The target is an XRE family transcriptional regulator.

Target sequence: MAKRRPDGPWHQYAREIGASIQRHRIDRGLTQEQVAYAAGLTRYTFQKFEKGESMPETPANPSLRNVMAIAQVLGVTLDELVPQPWPDLRAGLPYPPPPTGGA

Starting minibinder sequence: SSGMTPEEVEAEYQKQKARMEEIEAANEPYEGVDHMSLSPEQQADADAKAAAYDRQYDIFSRVVDMREEVQAEQARNQ

A model of the two together, with the target as the first chain:
């Protein structure tokens, strides 16, 4: 069992999105400022997205618009930036798993 | 460990959490804002506050880890 309190599934995935953003940025030799400013963001907002959290106890929640802009700046598809499998984010009663299987 | 007591770690955690919240509040005007839409003075301020956020995040993360380790040690000793 991990020593830290368990993060919710979104928080864990937000870190994965952040890691994906960072990996693609570093692969292209870009600074946080270069990606942030081109995506219409301050460095502060972009730093939160790469960390996956505003602080260790509070997950980041980048808007779809932010994620799309970052993908455009990095020259990647949305699927490359936000890869499968996704966490199950559904509320209420569960639905049958989709044919392509989520988590 | 650091030689801090559980009480000292908890006090440090509360101190650094409050500092993190202050830095978050200071960055609120720049949340989701297009950096290039800011005046040069605002851009300099936003950059300075982003750097302060990054530094404080590193500090607070370490304190969160310390606090969780103290809590795990206390659980083992019960």
């Amino acid at each position: 069992m991990a020593k830290r309190r368990p993060d919710g599934p979104w928080h864990q995935y937000a870190r994965e999105i952040g890691a994906s953003i960072q990996r693609h940025r570093i692969d292209r030799g870009l600074t946080q400022e270069q990606v942030a400013y081109a995506a219409g963001l301050t460095r502060y907002t972009f730093q939160k997205f790469e960390k996956g959290e505003s602080m260790p106890e509070t997950p980041a929640n980048p808007s779809l618009r932010n994620v799309m802009a970052i993908a455009q700046v990095l020259g990647v598809t949305l699927d490359e930036l936000v890869p499968q499998p996704w966490p199950d984010l559904r509320a209420g009663l569960p639905y049958p798993p989709p044919p392509t299987g989520g988590a | 460990s650091s030689g801090m007591t559980p009480e000292e770690v908890e006090a440090e955690y509360q101190k650094q959490k409050a500092r993190m919240e202050e830095i978050e509040a200071a960055n609120e005007p720049y949340e989701g804002v297009d950096h290039m839409s800011l005046s040069p003075e605002q851009q300099a301020d936003a950059d300075a506050k982003a750097a302060a956020y990054d530094r404080q995040y590193d500090i607070f993360s370490r304190v969160v880890d310390m606090r969780e380790e103290v809590q795990a040690e206390q659980a083992r000793n019960q």

All structures and changes in binding described here are computed predictions, not measurements.

## Mutant 1: E24M

E24M replaces a glutamate in the binder's first helix that hydrogen-bonds to target Y44. Predicted binding after the swap is far worse than that of the parent sequence, here the starting design, which is retained. The mutant cannot be placed reliably on the target, so its contacts offer no explanation.

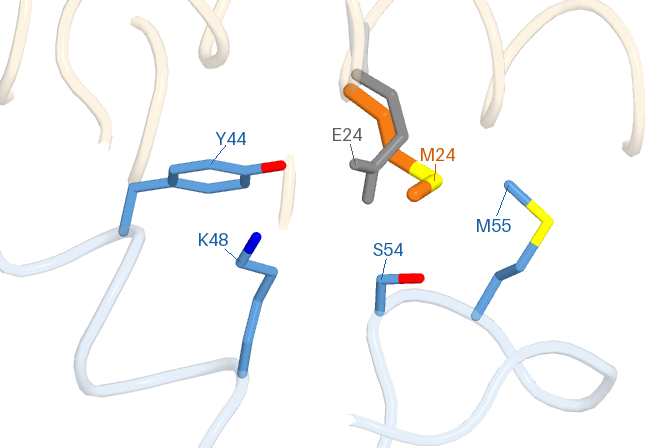
E24M laid onto the parent's pose near target Y44, K48, S54 and M55, with the old side chain gray, the new one orange and target residues blue. These views use one predicted model apiece and draw its polar contacts as dashes; some don't hold up in repeat predictions, and the text doesn't count them.

## Mutant 2: E24D and D34L

E24D shortens the side chain that bonds to target Y44, and D34L replaces a binder loop aspartate resting against target G40. Against the parent sequence, the pair is predicted to lose heavily on binding, and it is not kept. Again no dependable bound structure emerges. Aspartate may lack the reach of glutamate, or leucine may suit the loop poorly, but the effects cannot be separated.

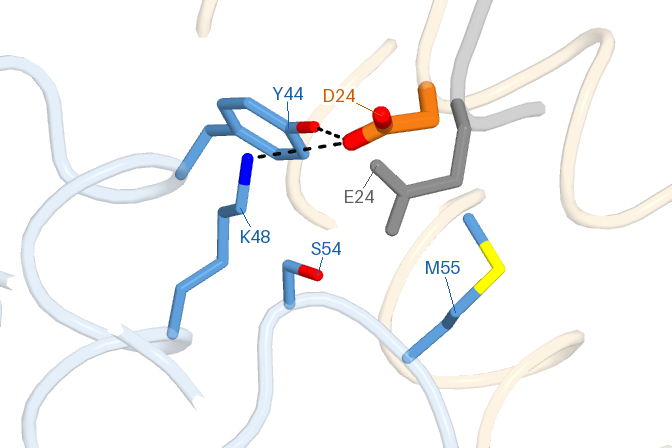
E24D with target Y44, K48, S54 and M55.

## Mutant 3: H35I

H35I changes a binder loop histidine that lies against target Y37 and T42. Introducing it sharply decreases predicted affinity, and the parent sequence stands.

I35 touches only target Y37. The backbone hydrogen bonds from binder Y30 and V33 to target T42 disappear, as does that from binder G32 to target T45, although binder E31 and V64 gain contacts. The histidine ring may help hold the loop where its backbone can pair with the target, a role that branched isoleucine seems to fill poorly.

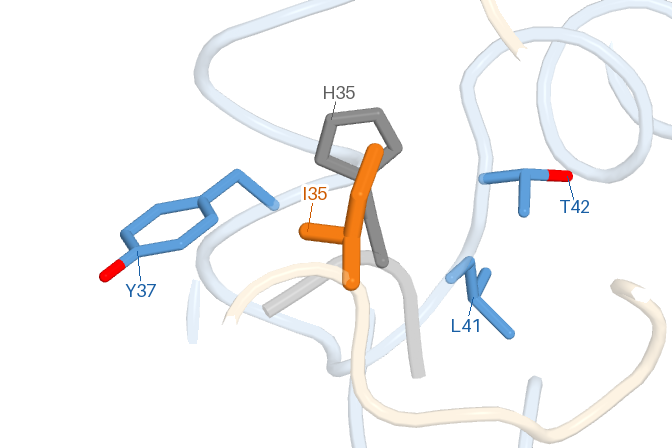
H35I with target Y37, L41 and T42.

## Mutant 4: Y57Q

Y57Q replaces a tyrosine in the binder's second helix that contacts target K51, E53, M55 and P56 and hydrogen-bonds to E53. The modelled effect is a much looser hold on the target, so tyrosine stays.

Q57 preserves the hydrogen bond but packs only against target K51. This suggests that the ring's broad surface, which extends to target M55 and P56, supplies something that the polar bond alone cannot.

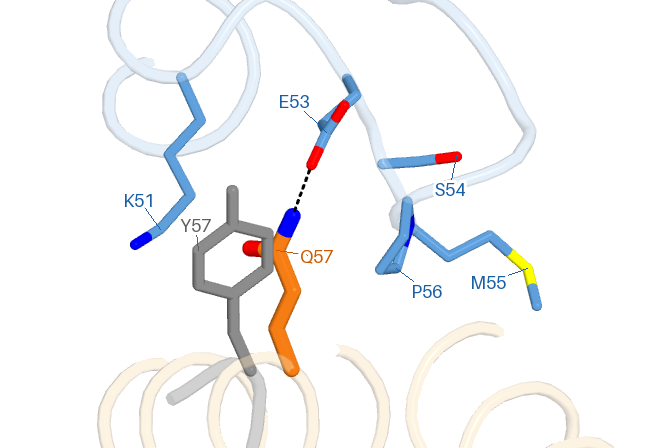
Y57Q with target K51, E53, S54, M55 and P56.

## Mutant 5: Y57V

Y57V puts a small nonpolar residue in place of the same tyrosine, which spans target K51, E53, M55 and P56. Were the binder to adopt it, the expected result would be a large loss of binding, and it is set aside.

V57 retains only the contact with target K51. Neither glutamine nor valine covers the target loop, which points to a need for size and shape beyond simple polarity or hydrophobicity.

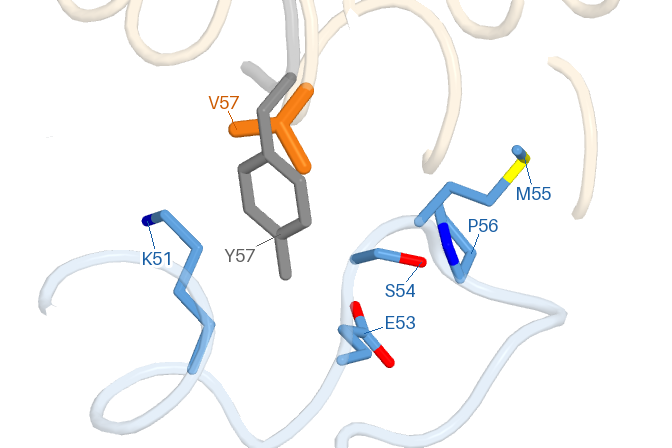
Y57V with target K51, E53, S54, M55 and P56.

## Mutant 6: A51S

A51S adds a hydroxyl to an alanine in the binder's second helix that only grazes target R43. In the prediction, this mutant looks like an improvement, and it becomes the parent sequence.

S51 hydrogen-bonds to target R43. Arginine is a ready donor, and the gain plausibly comes from placing an acceptor within its reach while adding little bulk.

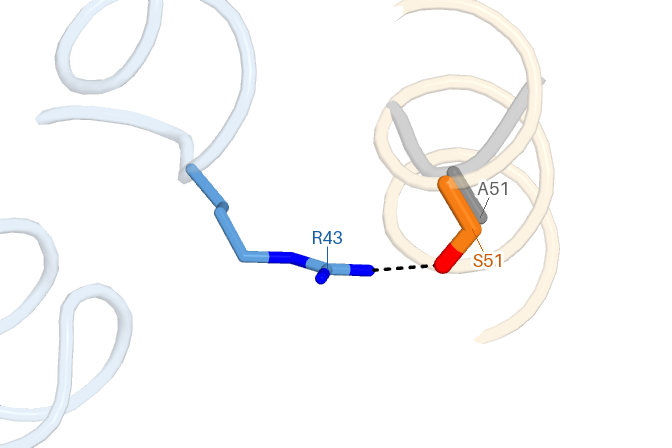
A51S with target R43.

## Mutant 7: E24M

E24M is now made in the S51 background, where binder E24 hydrogen-bonds to target S54 and lies against M55. Computed binding after the swap is far worse than that of the parent sequence, which is unchanged. The mutant's position on the target is again too uncertain for contacts to explain the loss.

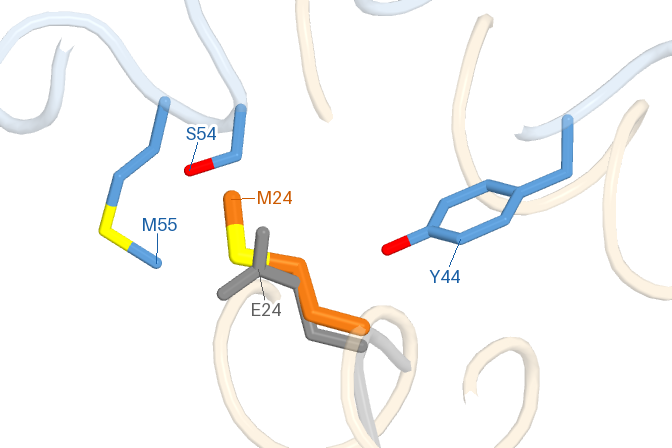
E24M laid onto the parent's pose near target Y44, S54 and M55.

## Mutant 8: E31D

E31D shortens a binder loop glutamate that forms a salt bridge with target K48. Against the parent sequence, the swap is predicted to win on binding, and it is carried forward with A51S.

D31 keeps the salt bridge, rests against target Y44 and hydrogen-bonds to target T45. Elsewhere, binder V64 gains contact with target E57, and binder E24 loses its bond to target S54. The shorter side chain probably holds its carboxylate where it can serve the lysine and the threonine together.

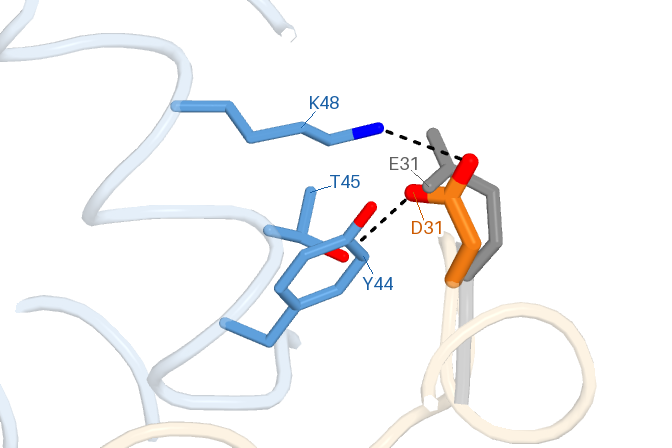
E31D with target Y44, T45 and K48.

## Mutant 9: E24M and S61V

E24M replaces a glutamate that now only lies against target M55, and S61V replaces a serine in the binder's second helix that scarcely reaches target P56. Introducing both increases predicted affinity, and this mutant becomes the parent sequence.

M24 contacts target S54 and M55, while V61 sits against target R4 and P56. Added nonpolar packing may account for the gain. Because E24M fares so poorly in earlier backgrounds, its acceptance here may depend on V61, or on D31, alongside which E24 no longer makes a hydrogen bond to the target. Neither new swap can be credited alone.

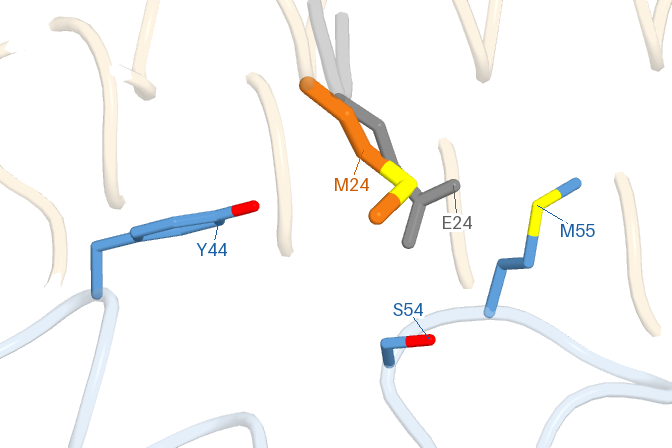
E24M with target Y44, S54 and M55.

## Mutant 10: N27Y and D65T

N27Y enlarges a residue in the binder's first helix that touches target Y44, and D65T replaces a second-helix aspartate that touches target K3. The predicted effect is a much looser hold, and both swaps are dropped.

Y27 still contacts target Y44 and adds a hydrogen bond to target T42, while T65 has no lasting contact. Binder Y30 loses its backbone bond to target T42, and binder D31 loses its contacts with target Y44 and T45. The bulky ring may displace the binder loop, though the paired swaps leave the cause uncertain.

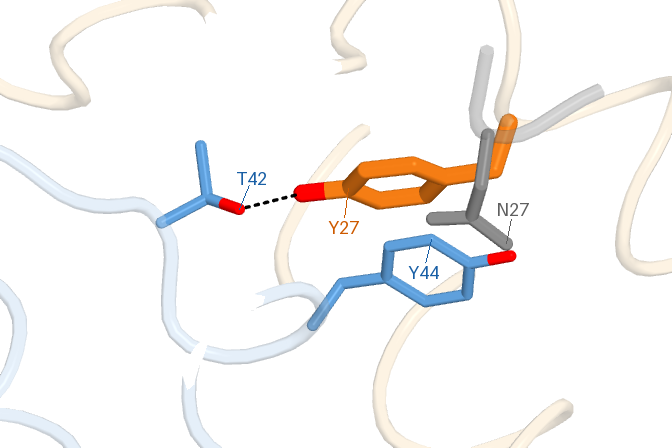
N27Y with target T42 and Y44.

## Mutant 11: K17M and A50T

K17M replaces a lysine in the binder's first helix that brushes target M55, and A50T enlarges a second-helix alanine set against target R43 and Y44. Were the binder to take on both, the expected result would be a loss of binding, so neither is kept.

M17 makes no persistent contact, and T50 touches the same residues as alanine. Binder Y53 loses its bond to the backbone of target E53, and binder V64 leaves target E57. Threonine may crowd a close fit and shift the helix, but removal of the lysine could also contribute.

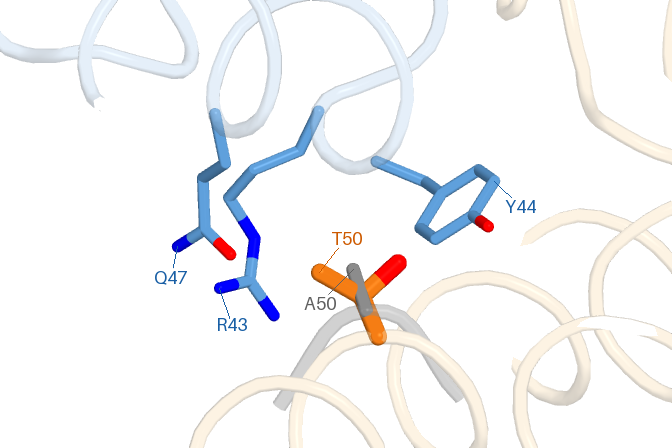
A50T with target R43, Y44 and Q47.

## Mutant 12: S51T and D65E

S51T adds a methyl group to the serine that bonds to target R43, and D65E lengthens the aspartate beside target K3. This mutant looks like a wash in predicted binding, and the parent sequence is retained.

T51 keeps the hydrogen bond, and E65 reaches target R4 as well as K3. Each swap preserves its functional group, which may explain the tie, although opposing effects could also cancel.

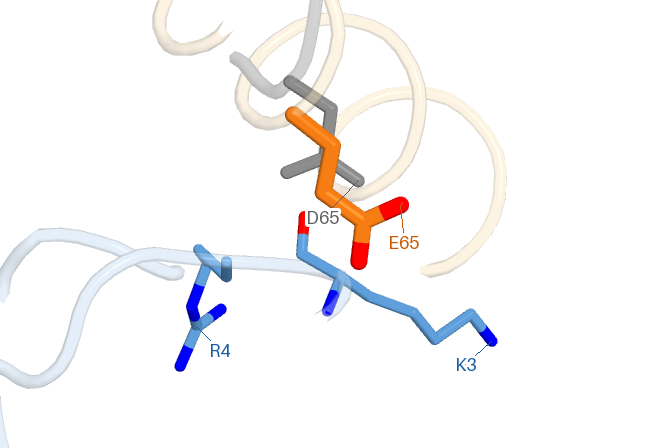
D65E with target K3 and R4.

## Mutant 13: M20D

M20D replaces a methionine in the binder's first helix that lies against target M55. Modelled binding after the swap is worse than that of the parent sequence, so methionine stays.

D20 hardly reaches target M55. Binder Y57 also loses contact with that residue, and binder Y13 and V64 no longer pack against target E57. A short, charged side chain is probably a poor partner for the nonpolar methionine, and the disturbance appears to spread to neighboring contacts.

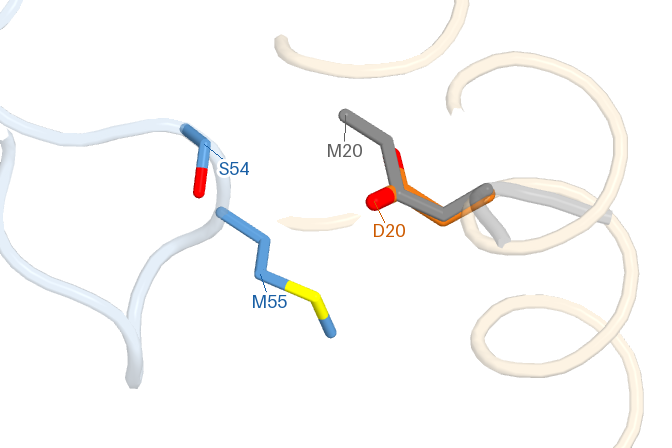
M20D with target S54 and M55.

## Mutant 14: E68Q

E68Q neutralizes a glutamate in the binder's second helix that touches and forms a salt bridge with target R5, but also sits near the like-charged target E57. Against the parent sequence, the swap is predicted to tie on binding, and it is not adopted.

Q68 contacts target R4 and hydrogen-bonds to the backbone of target R5. These contacts, together with relief of the repulsion, may offset the lost salt bridge.

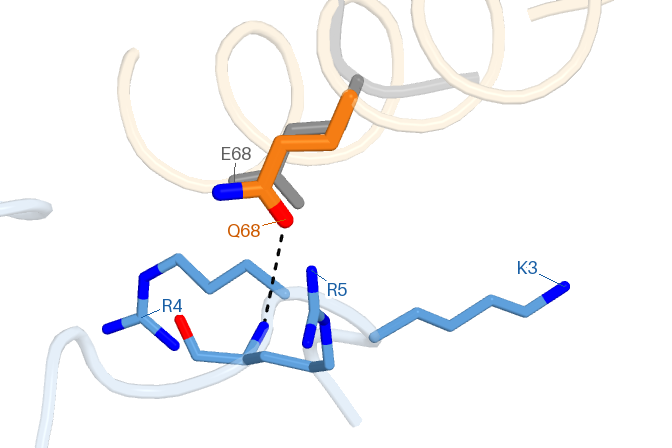
E68Q with target K3, R4 and R5.

## Mutant 15: E68R

E68R reverses the charge of the same glutamate, beside target R5 and E57. Introducing it leaves computed affinity about unchanged, and the parent sequence keeps E68.

R68 makes only marginal contact with target E57. With acidic, neutral and basic residues performing alike, the salt bridge to target R5 probably brings little net benefit.

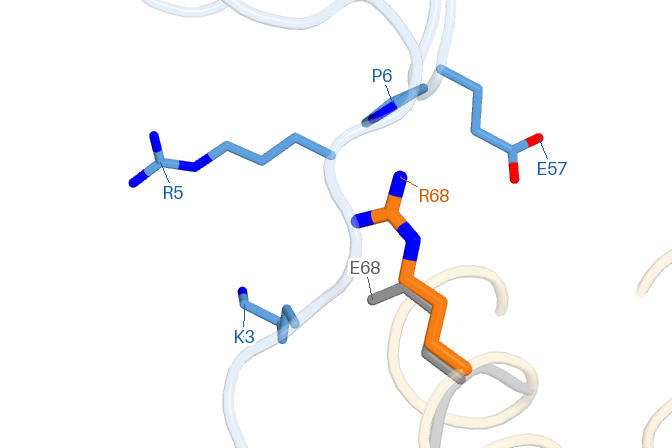
E68R with target K3, R5, P6 and E57.

## Mutant 16: D65L

D65L puts a nonpolar side chain in place of the binder aspartate that touches target K3. The predicted hold is neither appreciably tighter nor looser, and the parent sequence stands.

L65 has no stable contact with the target. Other contacts rearrange: for example, binder K17 gains a salt bridge with target E57, while binder V61 leaves target P56. The contact with target K3 appears dispensable, which makes N27Y the likelier cause of the loss in mutant 10.

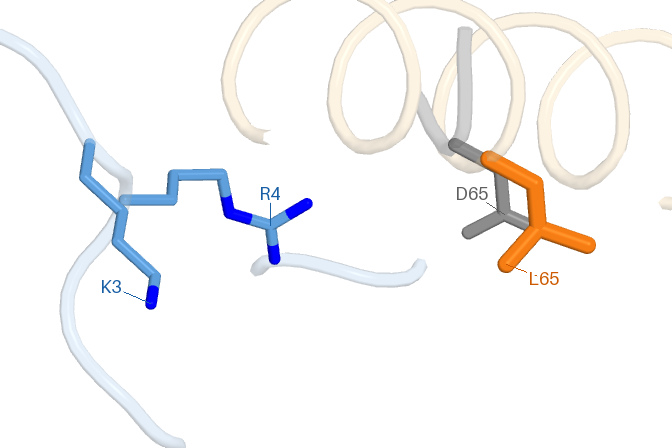
D65L with target K3 and R4.

## Best design and target preferences

The best design is mutant 9, which carries E24M, E31D, A51S and S61V. Its predicted binding is far better than that of the starting design, and its interface is modelled with confidence.

Final sequence: SSGMTPEEVEAEYQKQKARMEEIMAANEPYDGVDHMSLSPEQQADADAKASAYDRQYDIFVRVVDMREEVQAEQARNQ

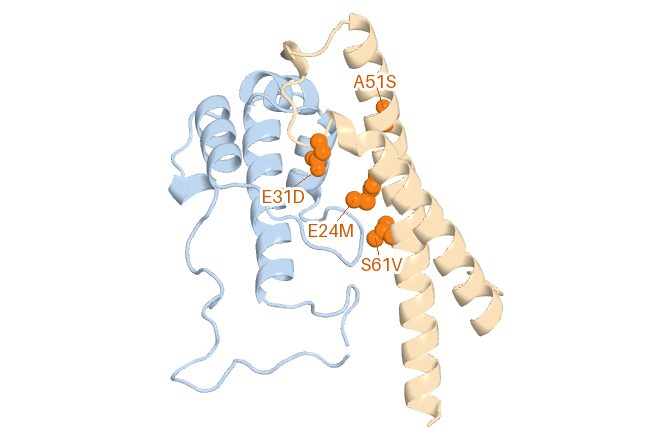
The final complex, with the target pale blue, the binder pale orange and the side chains that differ from the start as orange spheres.

The predictions favor a binder that covers the target loop around M55 and P56 with aromatic and nonpolar side chains. Binder Y57 has the clearest support, followed by M20. Binder M24 and V61 help as a pair in the D31 background, whereas M24 alone is strongly disfavored in the earlier ones. Binder Y53 and F60 also pack in this region, and binder D54 pairs with target K51, but these positions are untested.

Around target Y37 and T42 through K48, the predictions favor compact polar groups and an undisturbed binder loop. That means aspartate at binder position 31 for target T45 and K48, a small hydroxyl residue at position 51 for target R43, and histidine at position 35. Binder positions 65 and 68, facing the target's basic N-terminus, tolerate varied side chains.

The swaps to avoid on these predictions are those that remove the ring at binder position 57, put a short acid at 20 or put isoleucine at 35. Added bulk at binder positions 27 and 50 also appears unfavorable, although that evidence comes only from paired swaps.